The binder covers a mostly helical patch on a MarR family transcriptional regulator from Trinickia, where leucine and phenylalanine side chains lie among polar and charged neighbours.

Target sequence: MTVLLYLWTAWQESPDKPWSLPKLGKRTDLPMSTLRRTLSRLQGAGLVELRMSEDDERTTAALSSAGIEFSTQLFRPE

Starting design, a minibinder of 69 residues: SNRRISRRYRRILRRRIRRLAEAASRMSRRRLEKLIEVIAEMLEETDSEEQYELLLSLLEALMEILEAA

Structure prediction before any mutation:
Amino acid sequence: MTVLLYLWTAWQESPDKPWSLPKLGKRTDLPMSTLRRTLSRLQGAGLVELRMSEDDERTTAALSSAGIEFSTQLFRPE
Amino acid sequence: SNRRISRRYRRILRRRIRRLAEAASRMSRRRLEKLIEVIAEMLEETDSEEQYELLLSLLEALMEILEAA
Repeated sequence: MTVLLYLWTAWQESPDKPWSLPKLGKRTDLPMSTLRRTLSRLQGAGLVELRMSEDDERTTAALSSAGIEFSTQLFRPE
Repeated sequence: SNRRISRRYRRILRRRIRRLAEAASRMSRRRLEKLIEVIAEMLEETDSEEQYELLLSLLEALMEILEAA
């Protein structure tokens, strides 16, 4: 829940600037091992994409198209 | 119990479930199974009654899709 909420928040703030895993870990207050496992589950369900660059000392995580739709329906205020 | 409020809330819930189920119907069986696992985990963590009802209804709908496949 918490990880998905923060990914949705990041998308709302800057859809084209996904958060790094260190930033996401700091915001969620989760150990990196827990964060990576949660992201792997979300990626397996098709809700999250991970990006790594050639020079990457950082990995970023962002909602996929399905993840945006799912999170919007889940977290949208009424 | 207020019937008018309950009907509006249920209509909103059904619409949200329909949209999510349509997206899920395009998933492979394997991916759908993983999504169901994620939703079940979210049910244990959520503290919002609205989100709980949405997630539970979605889980039921996805399991019906999985059974029909």

Every structure and every verdict on binding here comes from computation, and none from measurement.

At the start, the binder's first helix lies against target Glu69, Phe70 and Gln73. Its second runs from target Ala45 past target Arg41 to target Met1, and its third meets target Phe70 and Leu74. Each variant is made from the incumbent, the best design so far, and compared with it. Residues belong to the binder unless marked as the target's.

## Variant 1

Problem: What happens with alanine in place of Leu20 and lysine in place of Leu54?

Solution: Predicted affinity is far lower, so the starting design stays. Leu20 rests against target Glu69, Phe70 and Gln73, and Leu54 against target Leu74. The variant cannot be placed reliably on the target, so its contacts are unknown. Lost hydrophobic packing is a plausible cause, at either position or both.

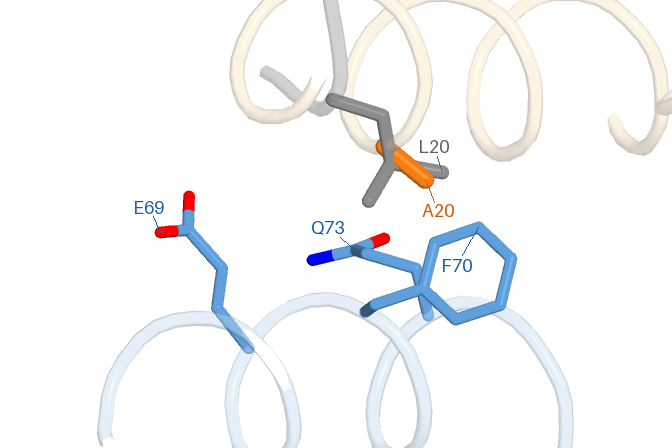
Alanine (new side chain, orange) in place of Leu20 (old side chain, gray), with target Glu69, Phe70 and Gln73 in blue. These views use one predicted model apiece and draw its polar contacts as dashes; the text follows the consensus of the predictions, so the two can differ.

## Variant 2

Problem: How does the design fare with proline in place of Arg7 and glutamate in place of Arg31?

Solution: The pair is predicted to improve binding and is carried forward. Position 7 has no lasting contact before or after. Arg31 lies against target Ala45 and Gly46, whereas Glu31 only grazes these and target Gly44. The contacts do not explain the gain, and neither mutation can be credited alone.

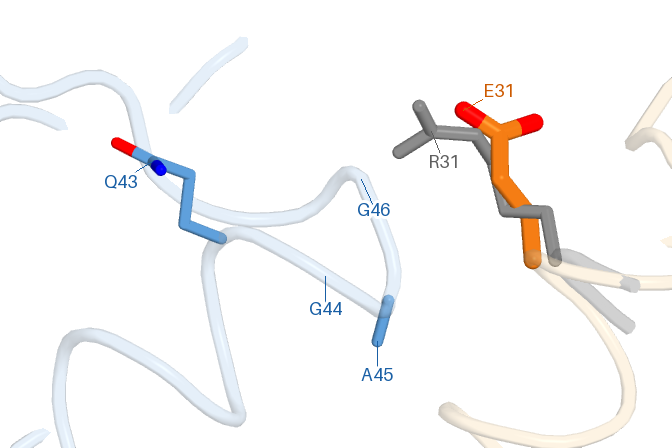
Glutamate in place of Arg31, with target Gly44, Ala45 and Gly46.

## Variant 3

Problem: What follows from arginine in place of Leu20 and tyrosine in place of Gln51?

Solution: The mutations are predicted to be strongly deleterious and are dropped. In the incumbent, Leu20 meets target Phe70 and Gln73, while Gln51 brushes target Met1, Leu74 and Phe75. No dependable arrangement emerges for the variant. A charge beside target Phe70 or a bulky ring at position 51 could be responsible.

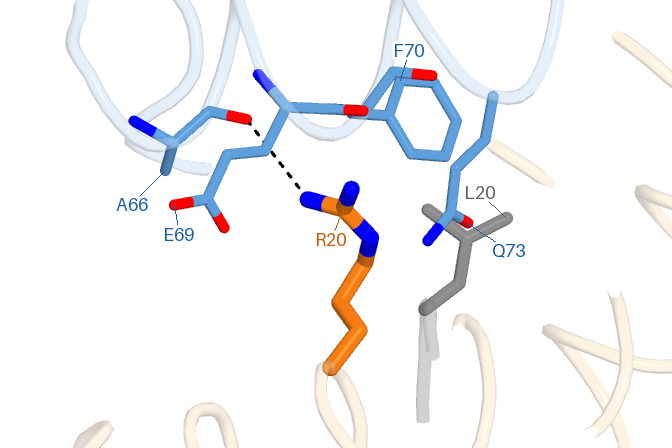
Arginine in place of Leu20, with target Glu69, Phe70 and Gln73.

## Variant 4

Problem: What does lysine in place of Arg15 do?

Solution: It is predicted to be neutral, and arginine stays. Neither side chain holds a contact with the target from this first-helix position, and the positive charge is conserved.

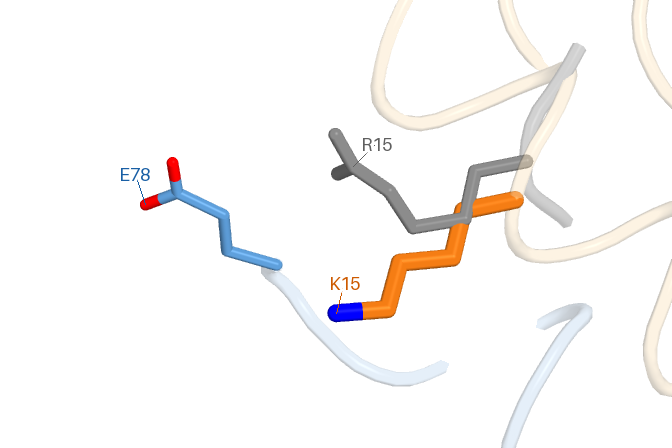
Lysine in place of Arg15, with target Glu78.

## Variant 5

Problem: What is the effect of methionine in place of Ala23?

Solution: The modelled interaction gets stronger, making this variant the incumbent. Alanine makes no consistent contact, but methionine reaches from the first helix to target Glu69 and Phe70. Its long, flexible, nonpolar side chain probably covers surface that alanine leaves open.

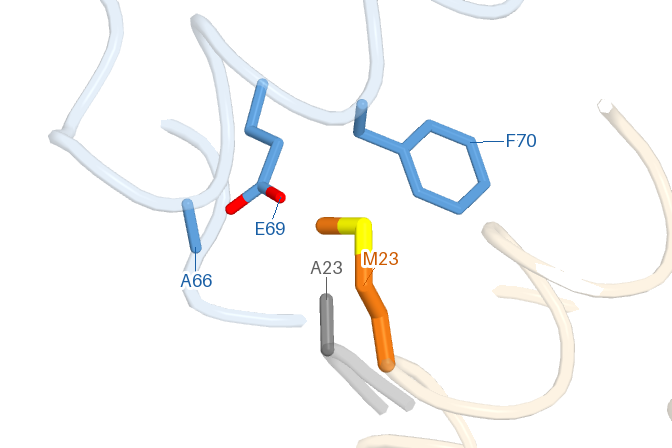
Methionine in place of Ala23, with target Ala66, Glu69 and Phe70.

## Variant 6

Problem: How does phenylalanine in place of Met42 compare?

Solution: Predicted affinity is higher, and Phe42 is kept. In the incumbent, Met42 on the second helix only skims target Leu74, whereas the ring nestles among target Met1, Leu4, Phe70 and Leu74. It likely fills this hydrophobic cluster more completely. Elsewhere, Glu31 gains target Gly46, and Leu35 shifts from target Phe70 to target Leu47.

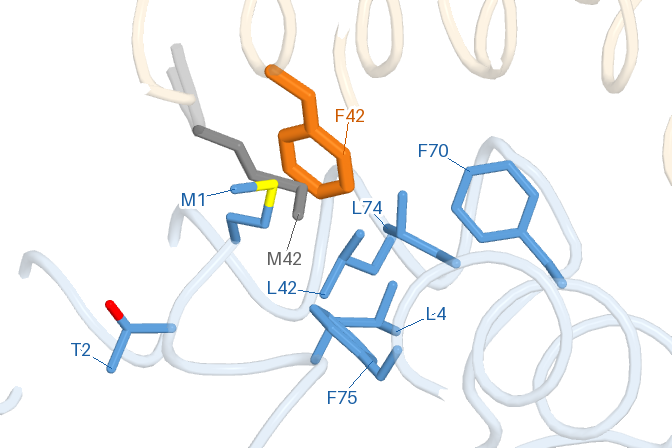
Phenylalanine in place of Met42, with target Met1, Leu4, Phe70 and Leu74.

## Variant 7

Problem: What results from arginine in place of Met23 and threonine in place of Ile39?

Solution: Together they are predicted to impair binding, so the incumbent stands. Met23 covers target Ala66, Glu69 and Phe70. Arginine keeps only the first of these, although it adds hydrogen bonds to target Ser65. Threonine loses the contact of Ile39 with target Phe70. The new polar bonds apparently fail to repay the packing lost around that ring.

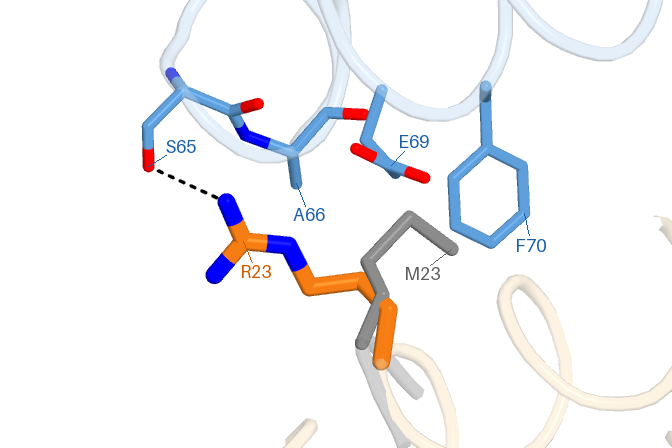
Arginine in place of Met23, with target Ser65, Ala66, Glu69 and Phe70.

## Variant 8

Problem: What about leucine in place of Met23 and glutamine in place of Glu45?

Solution: The modelled interaction gets weaker, and neither is kept. Leucine touches target Ala66, Glu69 and Phe70 as methionine does, and glutamine preserves the hydrogen bond to the backbone of target Met1. Leu35 even gains target Phe70, so the contacts leave the loss unexplained. Shape at position 23 or charge at position 45 may matter.

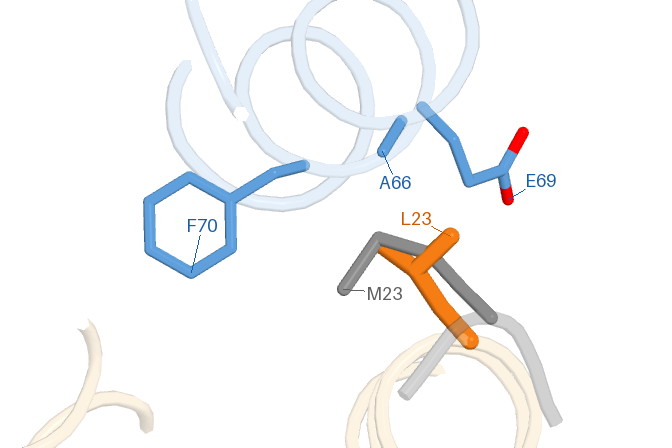
Leucine in place of Met23, with target Ala66, Glu69 and Phe70.

## Variant 9

Problem: How does the design respond to tryptophan in place of Gln51 and serine in place of Leu54?

Solution: Predicted affinity falls steeply, and the variant is set aside. Both original residues lean on target Leu74 from the third helix. Tryptophan spreads across target Met1, Leu74 and Phe75, but serine loses touch. Although Arg16 and Arg19 gain contacts, Glu31, Leu35 and Phe42 part from target Gly46, Leu47 and Phe70, respectively. The missing leucine, the added bulk or both may unsettle the fit.

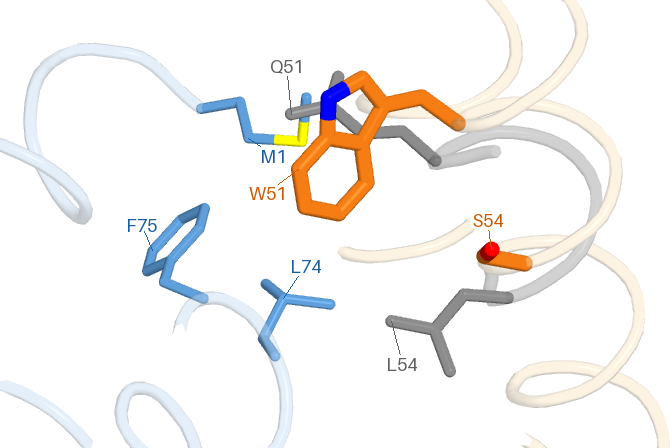
Tryptophan in place of Gln51 and serine in place of Leu54, with the old binder overlaid on the new pose beside target Met1, Leu74 and Phe75.

## Variant 10

Problem: What comes of lysine in place of Leu58?

Solution: This single mutation is predicted to impair binding severely, so leucine remains. From the third helix, Leu58 sits against target Phe70. Lysine still reaches the ring and adds a hydrogen bond to target Gln73, but Leu20 loses target Phe70 and Arg19 loses its salt bridge to target Glu69. Partly burying a charge here probably costs more than a hydrogen bond returns.

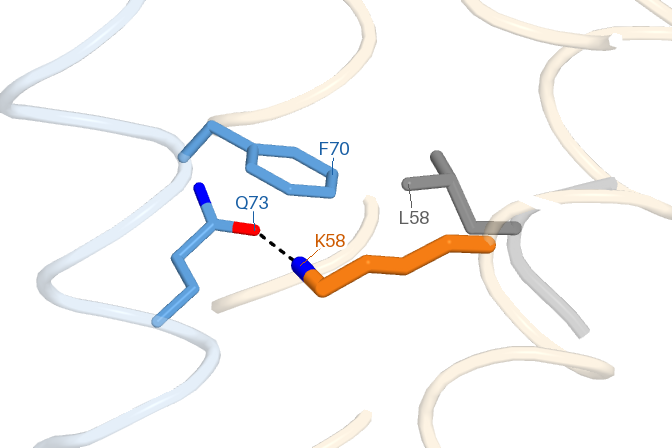
Lysine in place of Leu58, with target Phe70 and Gln73.

## Variant 11

Problem: What happens with proline in place of Glu45 and histidine in place of Gln51?

Solution: The modelled interaction gets much weaker, and both are discarded. Histidine keeps target Leu74, hydrogen-bonds to its backbone and adds target Phe75. Proline, however, gives up the hydrogen bond to target Met1. Val38 gains target Arg41, while the Arg19 salt bridge and the contact of Phe42 with target Phe70 disappear. Proline may distort the second helix, though histidine could share the blame.

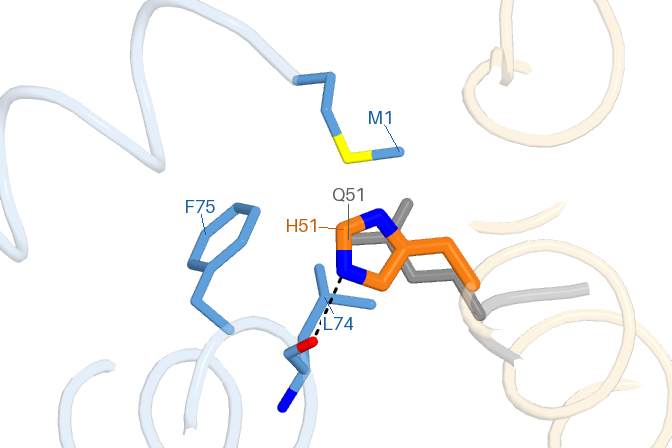
Histidine in place of Gln51, with target Met1, Leu74 and Phe75.

## Variant 12

Problem: What do glutamine in place of Arg16 and valine in place of Lys34 do?

Solution: Predicted affinity is about the same, leaving the incumbent in place. Arg16 touches target Gln73 and hydrogen-bonds to the backbone of target Arg76 and Glu78. Glutamine bonds to target Gln73 instead and removes a positive charge near target Arg76. Valine retains lysine's contacts with target Gly44 and Ala45 and adds target Arg41. Gains and losses may cancel.

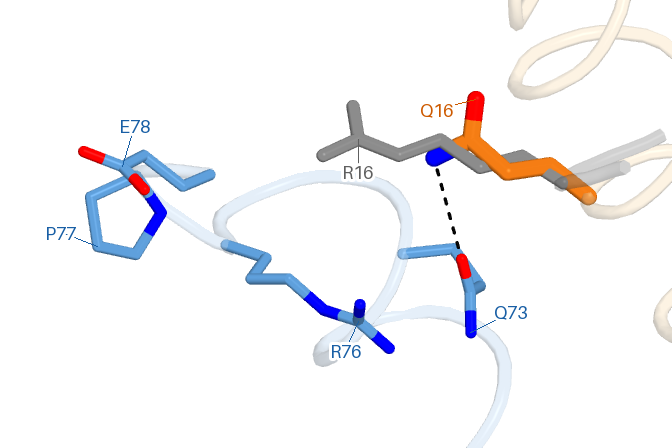
Glutamine in place of Arg16, with target Gln73, Arg76 and Glu78.

## Variant 13

Problem: How does glutamine in place of Tyr9 fare?

Solution: The mutation is predicted to be neutral and is not adopted. Tyrosine, on the first helix, merely grazes target Glu78, so little seems to be lost when glutamine lets go of it.

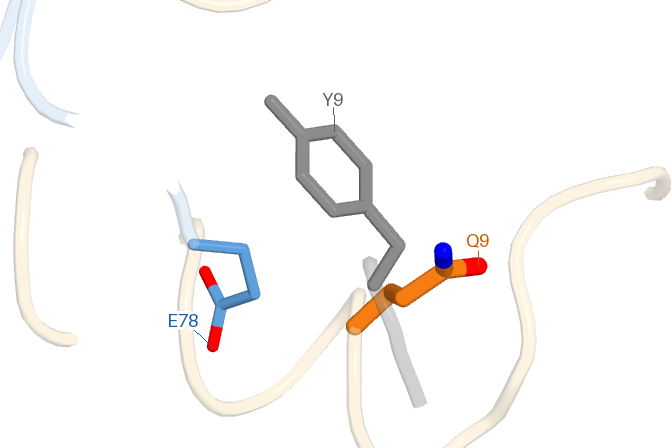
Glutamine in place of Tyr9, with target Glu78.

## Variant 14

Problem: What is the effect of lysine in place of Arg30?

Solution: The modelled interaction is essentially unchanged, and Arg30 stays. Both residues carry a positive charge, and both make only glancing contact with target Gly44 from the second helix.

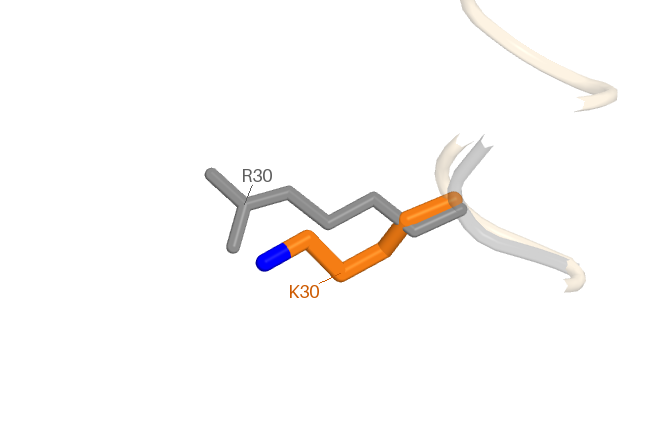
Lysine in place of Arg30, with no target residue near enough to be drawn.

## Variant 15

Problem: What follows from valine in place of Leu20 and valine in place of Glu50?

Solution: The pair is predicted to be beneficial and joins the incumbent. Val20 keeps target Phe70 and Gln73 but releases target Glu69, while Arg19 now lies against target Glu69 and Gln73. Leu35 trades target Ala45 for target Phe70, which Phe42 and Leu58 both cease to touch. Position 50, on the third helix, has no persistent contact either way. The smaller side chain at 20 may let its neighbours settle differently, but an indirect effect of removing the charge at 50 is also possible.

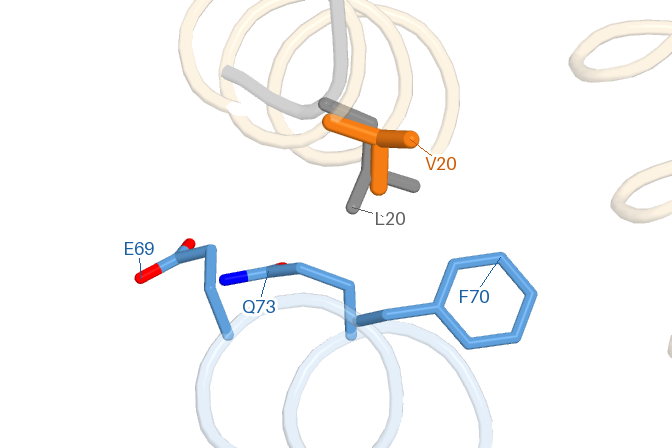
Valine in place of Leu20, with target Glu69, Phe70 and Gln73.

## Variant 16

Problem: What does glycine in place of Lys34 do?

Solution: Predicted affinity holds about level, and lysine is retained. Lys34 rests on target Gly44 and Ala45, whereas glycine scarcely reaches the latter. Gln51 also loses target Met1. As with valine earlier, the result suggests that this position asks for no particular side chain.

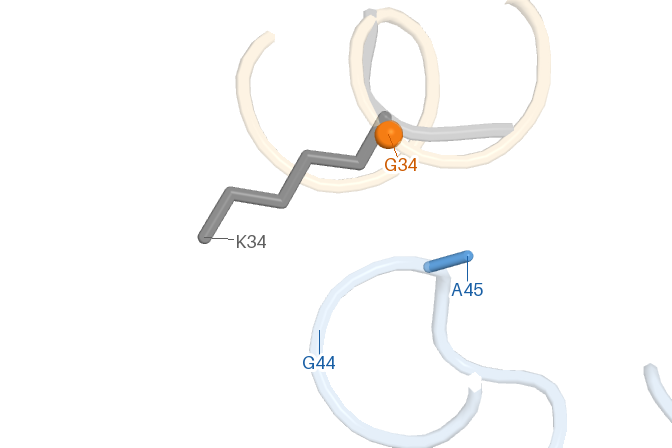
Glycine in place of Lys34, with target Gly44 and Ala45.

## Variant 17

Problem: What results from alanine in place of Leu43 and alanine in place of Ser57?

Solution: The two are predicted to be neutral and are not carried forward. These positions, on the second and third helices, form no stable target contact before or after. Phe42 regains target Phe70 without evident benefit.

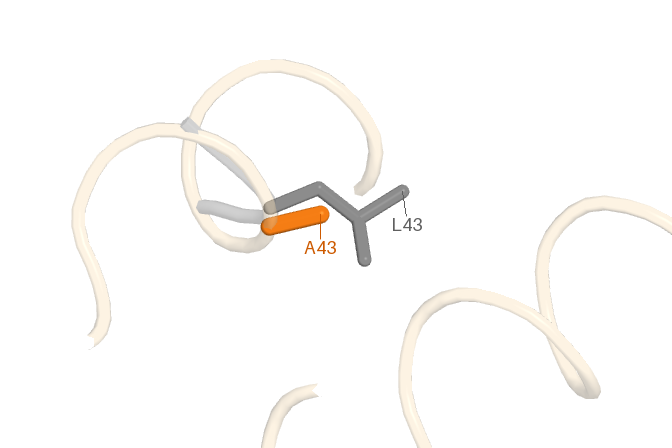
Alanine in place of Leu43, with no target residue near enough to be drawn.

## The resulting design

Variant 15 is the best overall, with a predicted affinity far higher than that of the starting design. It carries Pro7, Val20, Met23, Glu31, Phe42 and Val50.

Final sequence: SNRRISPRYRRILRRRIRRVAEMASRMSRRELEKLIEVIAEFLEETDSEVQYELLLSLLEALMEILEAA

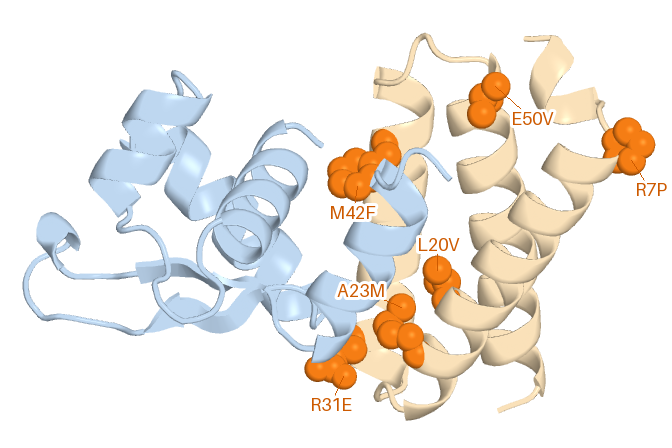
The whole final complex, with the target pale blue, the binder pale orange and the side chains that differ from the start as orange spheres.

The predictions favor hydrophobic cover for target Phe70 and Leu74. Val20, Met23, Leu35 and Ile39 surround the former, while Phe42, Leu54 and Leu55 meet the latter alongside Gln51. The clearest preferences, each isolated by a single mutation, are methionine over alanine at 23, phenylalanine over methionine at 42, and leucine over lysine at 58. Branched nonpolar residues appear to suit positions 20, 39 and 54, although that evidence comes from paired mutations.

Around this core, the favored design has polar partners for the target. Arg8, Arg19 and Glu41 form salt bridges with target Glu78, Glu69 and Arg41, respectively, though none is tested by mutation, and Glu45 hydrogen-bonds to the backbone of target Met1. Positions 9, 15, 16, 30, 34, 43 and 57 tolerate the replacements tried.

The predictions argue against trading nonpolar packing in the core for charged or small polar side chains, even when new hydrogen bonds form. They also counsel caution with proline at 45 and aromatic rings at 51, which appear only in pairs predicted to be strongly deleterious.